# Shaping a minibinder against UPF0178 protein skT53_11550

The target is UPF0178 protein skT53_11550 from Effusibacillus, or possibly one domain of it. Its site is mostly helical, with nonpolar side chains lying among acidic ones.

Target sequence: MYIITIWVDADGCPRRVVETAKRLAAENQVRCWTVSNFHHQIEGEFHITVDDTSQSADLYILNRCQLGDLVITQDIGLAALVLGKKCRALGIYGQEYREDTIDLILEMREGAAKHRRAGGRTKGPKRRTEADDAAFETALDHILKNG

The starting 71-residue binder meets the site with two helices: SEEFIGRLDKEEFIKRFREAADALLKLFEAGGLSEEEQLKLYKEAKEYIRELIRAYLRSRREAEEEEEENQ

Predicted structure:
């Protein structure tokens, strides 16, 4: 089943992720909405800014997404809930959240935390690399072409 | 509530994860909630899901440590 609409949770997405999602959506004739709580530098016909006091970008996406949509987010809580609506969810490193693989994604996050507690040299969030951008692009391209 | 989030295997984690999502979505489908009420429930559901994740990861770590001690 082909993707109908892409929803981008833009507050948590790097600019490159947003740009790639828009480009690949256009190439595949898929609508792409970006949604944020703040006035981001992301402007255009298909951007939605929500008032943070009574709404959130997440909740806006959750209420609007439907069967056949893809949600791009870093937020595992939002990912879990959109999966409940039969949407697909893709992370910013190209990881697709699915019920049968969720434990692998969670184990990767625990592995990083365990390394830090054992005295590893990890100091805060790692910088996003070109390989991260390529992995995201490859995953999204695959989803859009194969459904 | 919190006392039920002790040790979780993968099957129980997925079950509770799915139940939490289904419960929230049913409340939203029923209608009659203000935007503020929806936001509050959404935040509570996300926090519960995060608590399930923490409990699951703790359970996995403890099981791994027990295996290492027995080898």
């Amino acid at each position: 089943m082909y993707i109908i609409t892409i929803w981008v949770d833009a507050d948590g997405c790097p600019r490159r992720v947003v740009e790639t999602a828009k480009r690949l959506a256009a190439e595949n004739q898929v609508r792409c909405w970006t949604v944020s709580n703040f006035h981001h530098q992301i402007e255009g016909e298909f951007h939605i800014t929500v008032d943070d006091t009574s709404q959130s970008a997440d909740l806006y996406i959750l209420n609007r997404c439907q069967l056949g949509d893809l949600v791009i987010t870093q937020d595992i809580g939002l990912a879990a809930l959109v999966l409940g609506k039969k949407c697909r969810a893709l992370g910013i490193y190209g990881q697709e959240y699915r019920e049968d693989t969720i434990d692998l994604i969670l184990e990767m996050r625990e592995g990083a935390a365990k390394h830090r507690r054992a005295g590893g040299r990890t100091k805060g969030p790692k910088r996003r690399t070109e390989a991260d951008d390529a992995a995201f692009e490859t995953a999204l391209d695959h989803i859009l072409k194969n459904g | 509530s919190e006392e039920f989030i002790g040790r979780l295997d993968k099957e129980e984690f997925i079950k509770r994860f799915r139940e939490a999502a289904d419960a929230l979505l049913k409340l939203f489908e029923a209608g009659g909630l203000s935007e503020e009420e929806q936001l509050k429930l959404y935040k509570e559901a996300k926090e519960y899901i995060r608590e399930l994740i923490r409990a699951y990861l703790r359970s996995r770590r403890e099981a791994e440590e027990e295996e290492e001690e027995n080898q």

All structures and binding changes here are computed, and none is confirmed by measurement. Each round modifies the baseline, the best design so far. Replacements come in groups, so their individual effects can only be inferred.

## Leucine 24 to isoleucine, tyrosine 42 to arginine, tyrosine 56 to phenylalanine, glutamate 64 to lysine

Is complex formation favoured or disfavoured by these replacements?

Strongly disfavoured, by prediction, so the baseline stays. Binder Tyr42 hydrogen-bonds to target Asp58 and rests against Leu59, Leu62 and Leu81. Arginine would bring a charge among those leucines, a plausible cost, but the variant has no reliable modelled position to inspect.

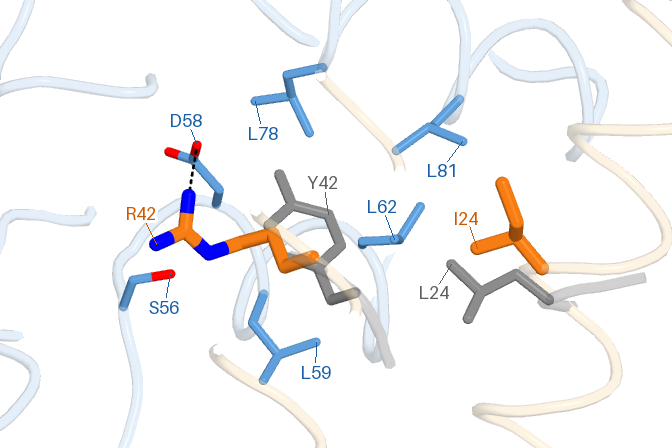
Tyrosine 42 to arginine and leucine 24 to isoleucine near target Asp58 and Leu81, with old side chains gray, new ones orange and target residues blue. The close-ups each come from a single predicted structure, whose polar contacts are dashed; some don't hold up in repeat predictions, and the text doesn't count them.

## Isoleucine 14 to leucine, leucine 25 to glycine, tyrosine 42 to tryptophan

Does this set improve binding?

No, predicted binding is far worse, with no dependable placement. Glycine removes the side chain that meets target Gly84 and Lys85 and may loosen the binder's helix, while tryptophan may be too bulky for tyrosine's niche.

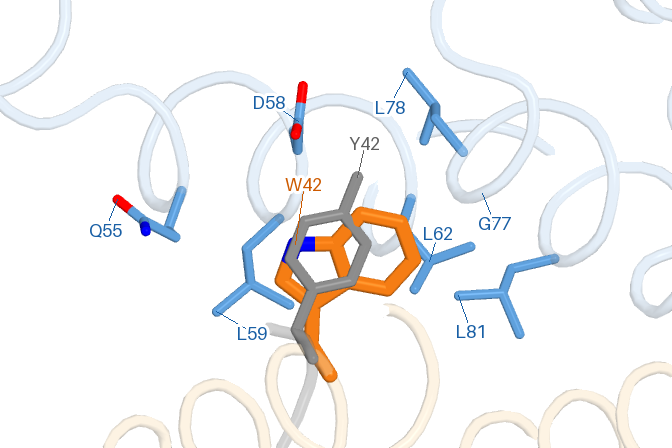
Tyrosine 42 to tryptophan beside target Asp58, Leu62 and Leu81.

## Tyrosine 42 to lysine, isoleucine 53 to phenylalanine

What is the consequence for binding?

Greatly reduced binding is predicted, and the complex's geometry is uncertain. Lysine could pair with target Asp58 but offers the nearby leucines no ring. Phenylalanine might crowd target Ile76 and Leu106.

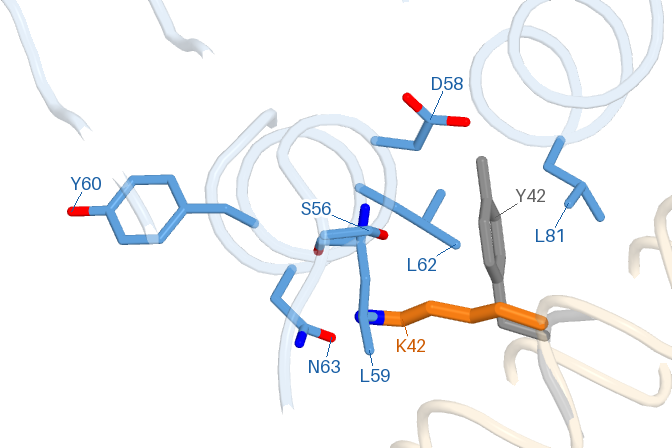
Tyrosine 42 to lysine, overlaid on the baseline pose, near target Asp58, Leu59 and Leu62.

## Phenylalanine 13 to histidine, glutamine 38 to methionine

Does binding get worse or better with this pair?

Much worse, the prediction suggests, with no trustworthy bound arrangement. Histidine is a more polar partner for target Leu106, and methionine cannot reproduce glutamine's hydrogen bond to target Asn63. Either could matter.

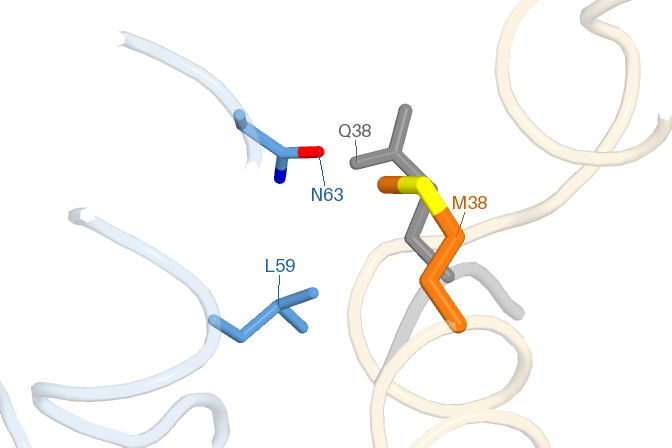
Glutamine 38 to methionine beside target Leu59 and Asn63.

## Phenylalanine 13 to histidine, glutamine 38 to threonine, arginine 50 to glutamate

How does this round change binding?

It sharply erodes predicted binding, leaving the new contacts uncertain. Besides altering the previous round's positions, it puts a negative charge where binder Arg50 forms a salt bridge with target Asp75, probably causing repulsion.

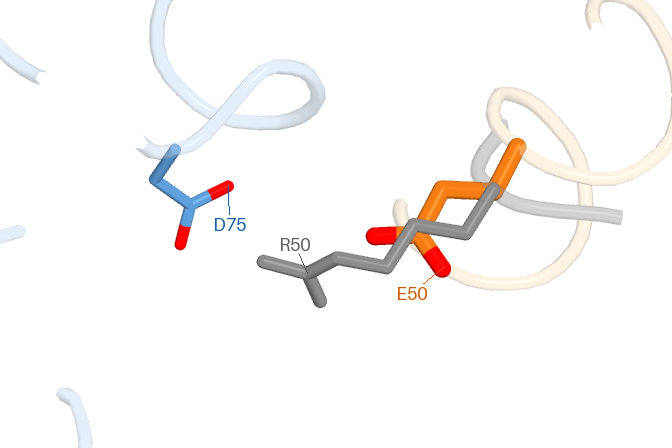
Arginine 50 to glutamate beside target Asp75.

## Leucine 24 to methionine, isoleucine 49 to threonine, arginine 60 to leucine, arginine 61 to tyrosine

Does the binder bind better this way?

No, it is expected to bind worse, so the starting design remains the baseline. Binder Thr49 loses isoleucine's packing against target Ala80 and Leu81, and binder Leu60 gives up the salt bridge to target Glu107. Binder Tyr61 trades a salt bridge with target Glu110 for a hydrogen bond and packing, apparently too little compensation.

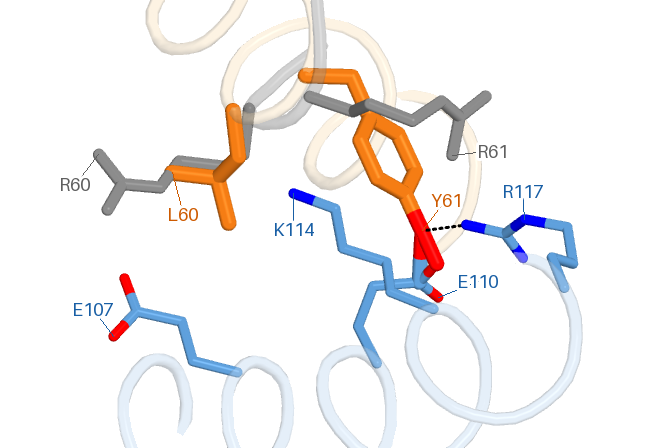
Arginine 61 to tyrosine and arginine 60 to leucine near target Glu107, Glu110 and Lys114.

## Lysine 10 to arginine, phenylalanine 17 to methionine, isoleucine 53 to methionine

Do these replacements favour or disfavour the complex?

They strongly favour it in the prediction, and all three enter the baseline. Binder Arg10 keeps the salt bridge to target Asp103 and adds a hydrogen bond to the backbone of Glu99, a double role suited to arginine's broad tip.

Binder Met53 still meets target Ile76 and Leu106, while Met17 only grazes target Ala80. Binder Leu25 gains contact with target Leu62, so the flexible methionines may let the helices settle differently.

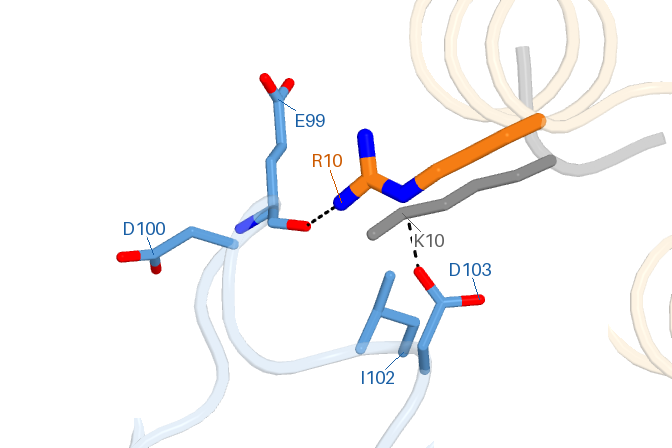
Lysine 10 to arginine beside target Glu99 and Asp103.

## Arginine 10 to histidine, glutamine 38 to asparagine, arginine 61 to threonine

Does this combination improve binding?

No, it worsens computed binding. Binder His10 hydrogen-bonds to target Asp103 but lacks arginine's salt bridge and backbone bond. Binder Asn38 and Thr61 lose the links to target Asn63 and Glu110, respectively. Shorter reach and lost charge may both contribute.

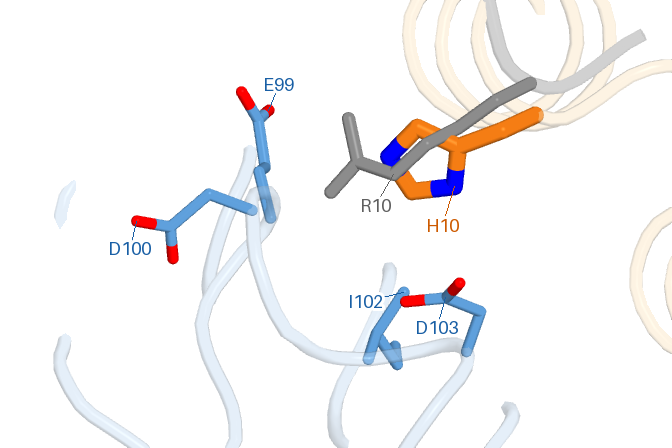
Arginine 10 to histidine beside target Glu99 and Asp103.

## Arginine 10 to histidine, leucine 39 to alanine, isoleucine 49 to tyrosine

What does this variant mean for binding?

Reduced binding is expected. Binder His10 merely rests against target Asp103, again suggesting that arginine's polar links matter. Binder Ala39 meets target Ser54 instead of Leu59, and binder Tyr49 meets target Gly77 instead of Ala80.

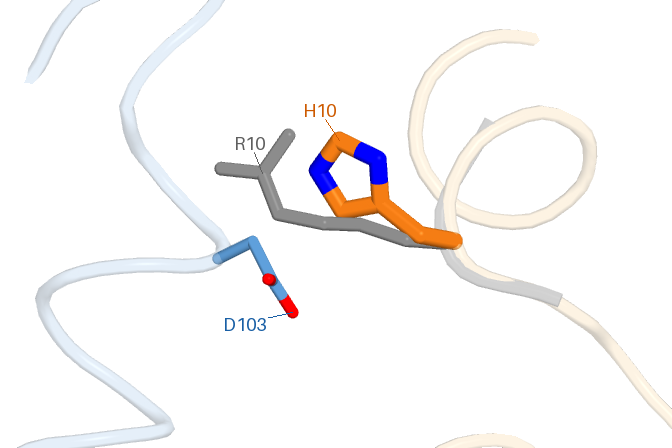
Arginine 10 to histidine near target Asp103, with the old binder overlaid on the new pose.

## Arginine 10 to asparagine, glutamine 38 to tyrosine, tyrosine 42 to valine

Is binding likely to be worse or better here?

Far worse, as modelled, and the binder cannot be placed reliably. Valine has neither tyrosine's hydroxyl for target Asp58 nor its reach across the leucines, and asparagine cannot form a salt bridge with target Asp103.

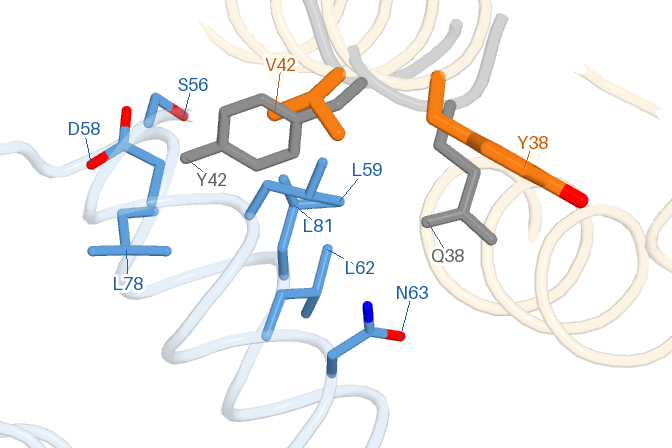
Tyrosine 42 to valine and glutamine 38 to tyrosine near target Asp58, Leu59 and Asn63.

## Lysine 43 to arginine, lysine 46 to histidine

What, briefly, does this pair do to binding?

It boosts predicted binding, and both replacements join the baseline. Where lysine has no steady contact, binder Arg43 lies against target Ser54 and hydrogen-bonds to its backbone. Binder His46 exchanges salt bridges to target Asp58 and Asp75 for a hydrogen bond and packing with Asp75. Binder Arg50 also loses its salt bridge, so close fit may count for more than charge here.

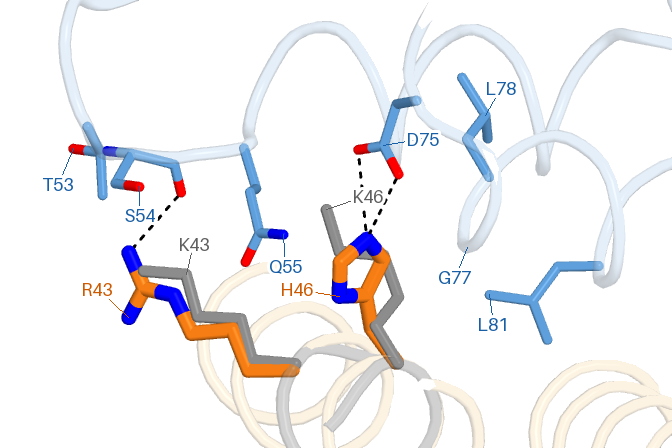
Lysine 46 to histidine and lysine 43 to arginine near target Ser54, Asp75 and Gly77.

## Arginine 18 to lysine, phenylalanine 28 to glutamine

Does the binder hold the target better with these?

No, worse by prediction. Binder Lys18 preserves the salt bridge to target Glu99. The likelier cost is binder Gln28, which gains a hydrogen bond to target Asn63 but abandons nonpolar contact with Leu59.

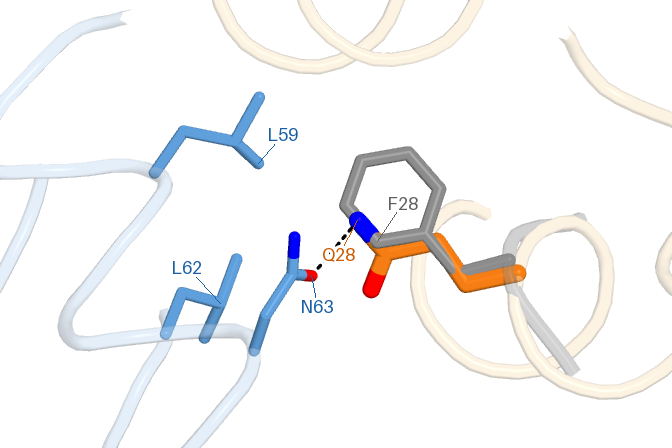
Phenylalanine 28 to glutamine beside target Leu59 and Asn63.

## Isoleucine 14 to leucine, phenylalanine 28 to leucine, glutamate 36 to lysine, arginine 58 to lysine

Is complex formation favoured or disfavoured in this round?

Favoured, as computed, and all four carry forward. The new leucines keep the contacts with target Glu99 and Leu59, and neither lysine touches the target steadily. Binder Tyr56 and Arg60 gain polar links to target Asp103, but the replaced residues' own contacts do not explain the improvement.

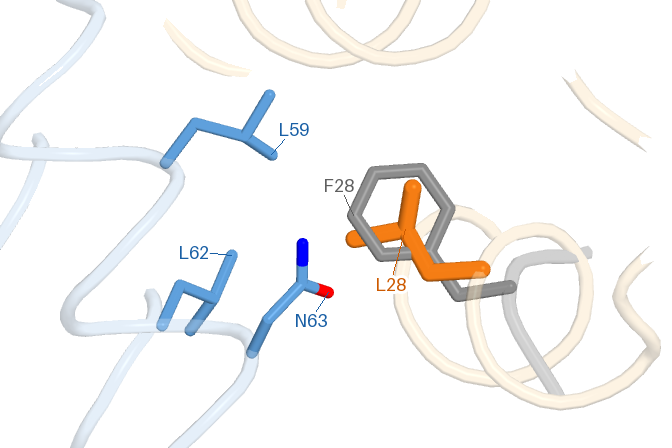
Phenylalanine 28 to leucine beside target Leu59 and Leu62.

## Leucine 24 to threonine, leucine 39 to threonine, tyrosine 42 to phenylalanine

Do these replacements improve binding?

No, modelled binding is much worse. Binder Phe42 still sits among the target's leucines but cannot hydrogen-bond to Asp58. The missing hydroxyl may not be the whole cause, since both threonines offer less nonpolar surface and binder Thr39 leaves target Thr53 and Leu59 for Ser54.

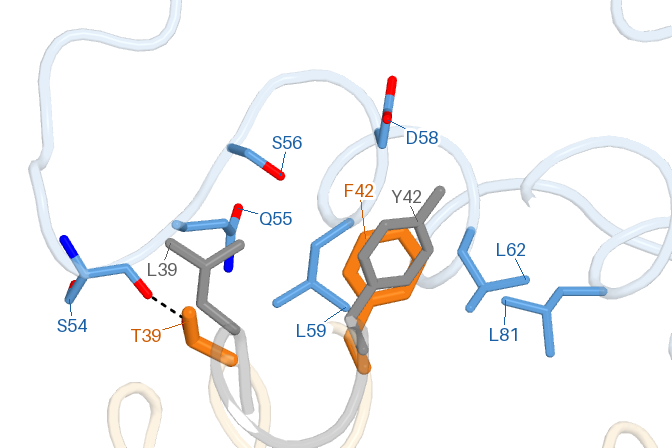
Tyrosine 42 to phenylalanine and leucine 39 to threonine near target Ser54, Asp58 and Leu59.

## Leucine 24 to asparagine, leucine 28 to asparagine, arginine 43 to tyrosine, leucine 57 to histidine

How does binding fare overall?

It is predicted to fall. Binder Asn28 and His57 lose packing against target Leu59 and Leu106, respectively, suggesting that polar residues suit those patches poorly. Binder Tyr43 also forfeits the backbone bond to target Ser54.

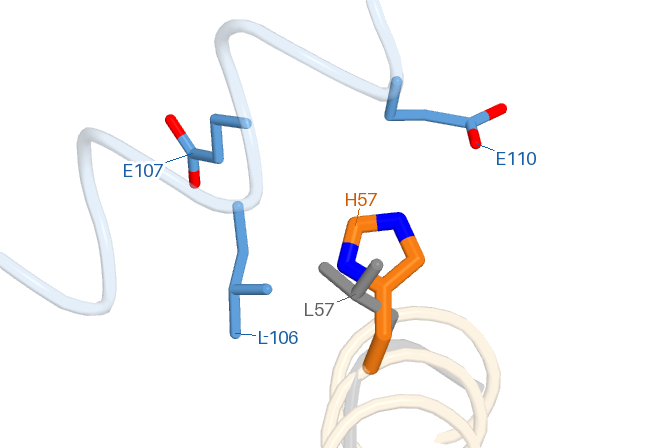
Leucine 57 to histidine beside target Leu106 and Glu110.

## Leucine 14 to histidine, leucine 24 to isoleucine, histidine 46 to leucine, methionine 53 to serine

Does binding get worse or better with this group?

Far worse, the calculation indicates, so the baseline stands. Binder Leu46 loses the hydrogen bond to target Asp75, Ser53 no longer reaches target Ile76, and Ile24 hardly meets target Leu81. New hydrogen bonds from binder His14 to target Glu99 and Asp103 apparently cannot compensate.

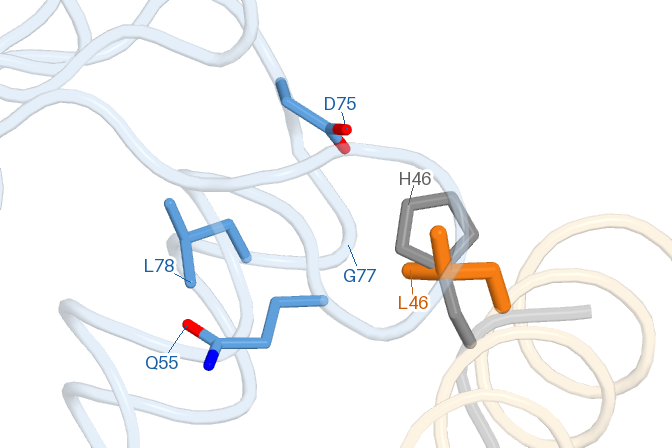
Histidine 46 to leucine beside target Asp75 and Gly77.

## What does this target want from a binder?

The best design combines rounds 7, 11 and 13 and is predicted to bind far better than the start, with a confidently modelled interface.

Final sequence: SEEFIGRLDREEFLKRMREAADALLKLLEAGGLSEKEQLKLYREAHEYIRELMRAYLKSRREAEEEEEENQ

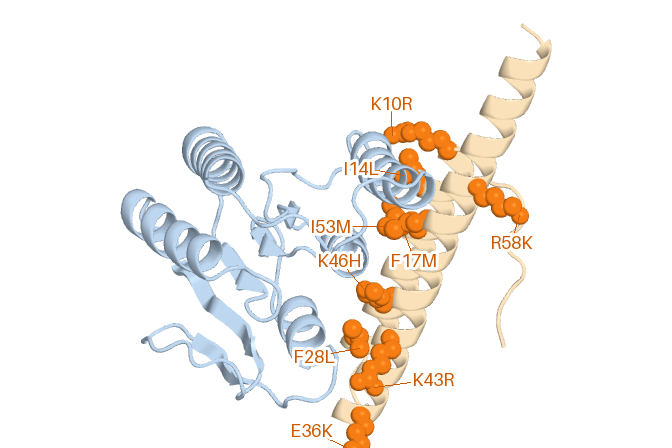
The final complex, with the target pale blue, the binder pale orange and side chains that differ from the start as orange spheres.

The predictions favour a nonpolar face, with binder Leu24, Leu25, Leu28, Leu39 and Ile49 covering the patch around target Leu59, Leu62 and Leu81. Binder Met17 meets target Ala80, while binder Phe13, Met53 and Leu57 gather around target Leu106. Binder Tyr42 appears central, supplying a ring for the leucines and a hydroxyl for target Asp58. Every variant replacing it fares far worse, though always with other replacements.

Around that face, they favour positive side chains at binder positions 10, 18 and 60 for target Glu99, Asp103 and Glu107, arginine at 43 for the backbone of target Ser54, histidine at 46 for target Asp75, and glutamine at 38 for target Asn63. They argue against replacing Tyr42, shortening the arginines or Gln38, and putting small or polar residues in place of the large nonpolar ones, even for an extra hydrogen bond.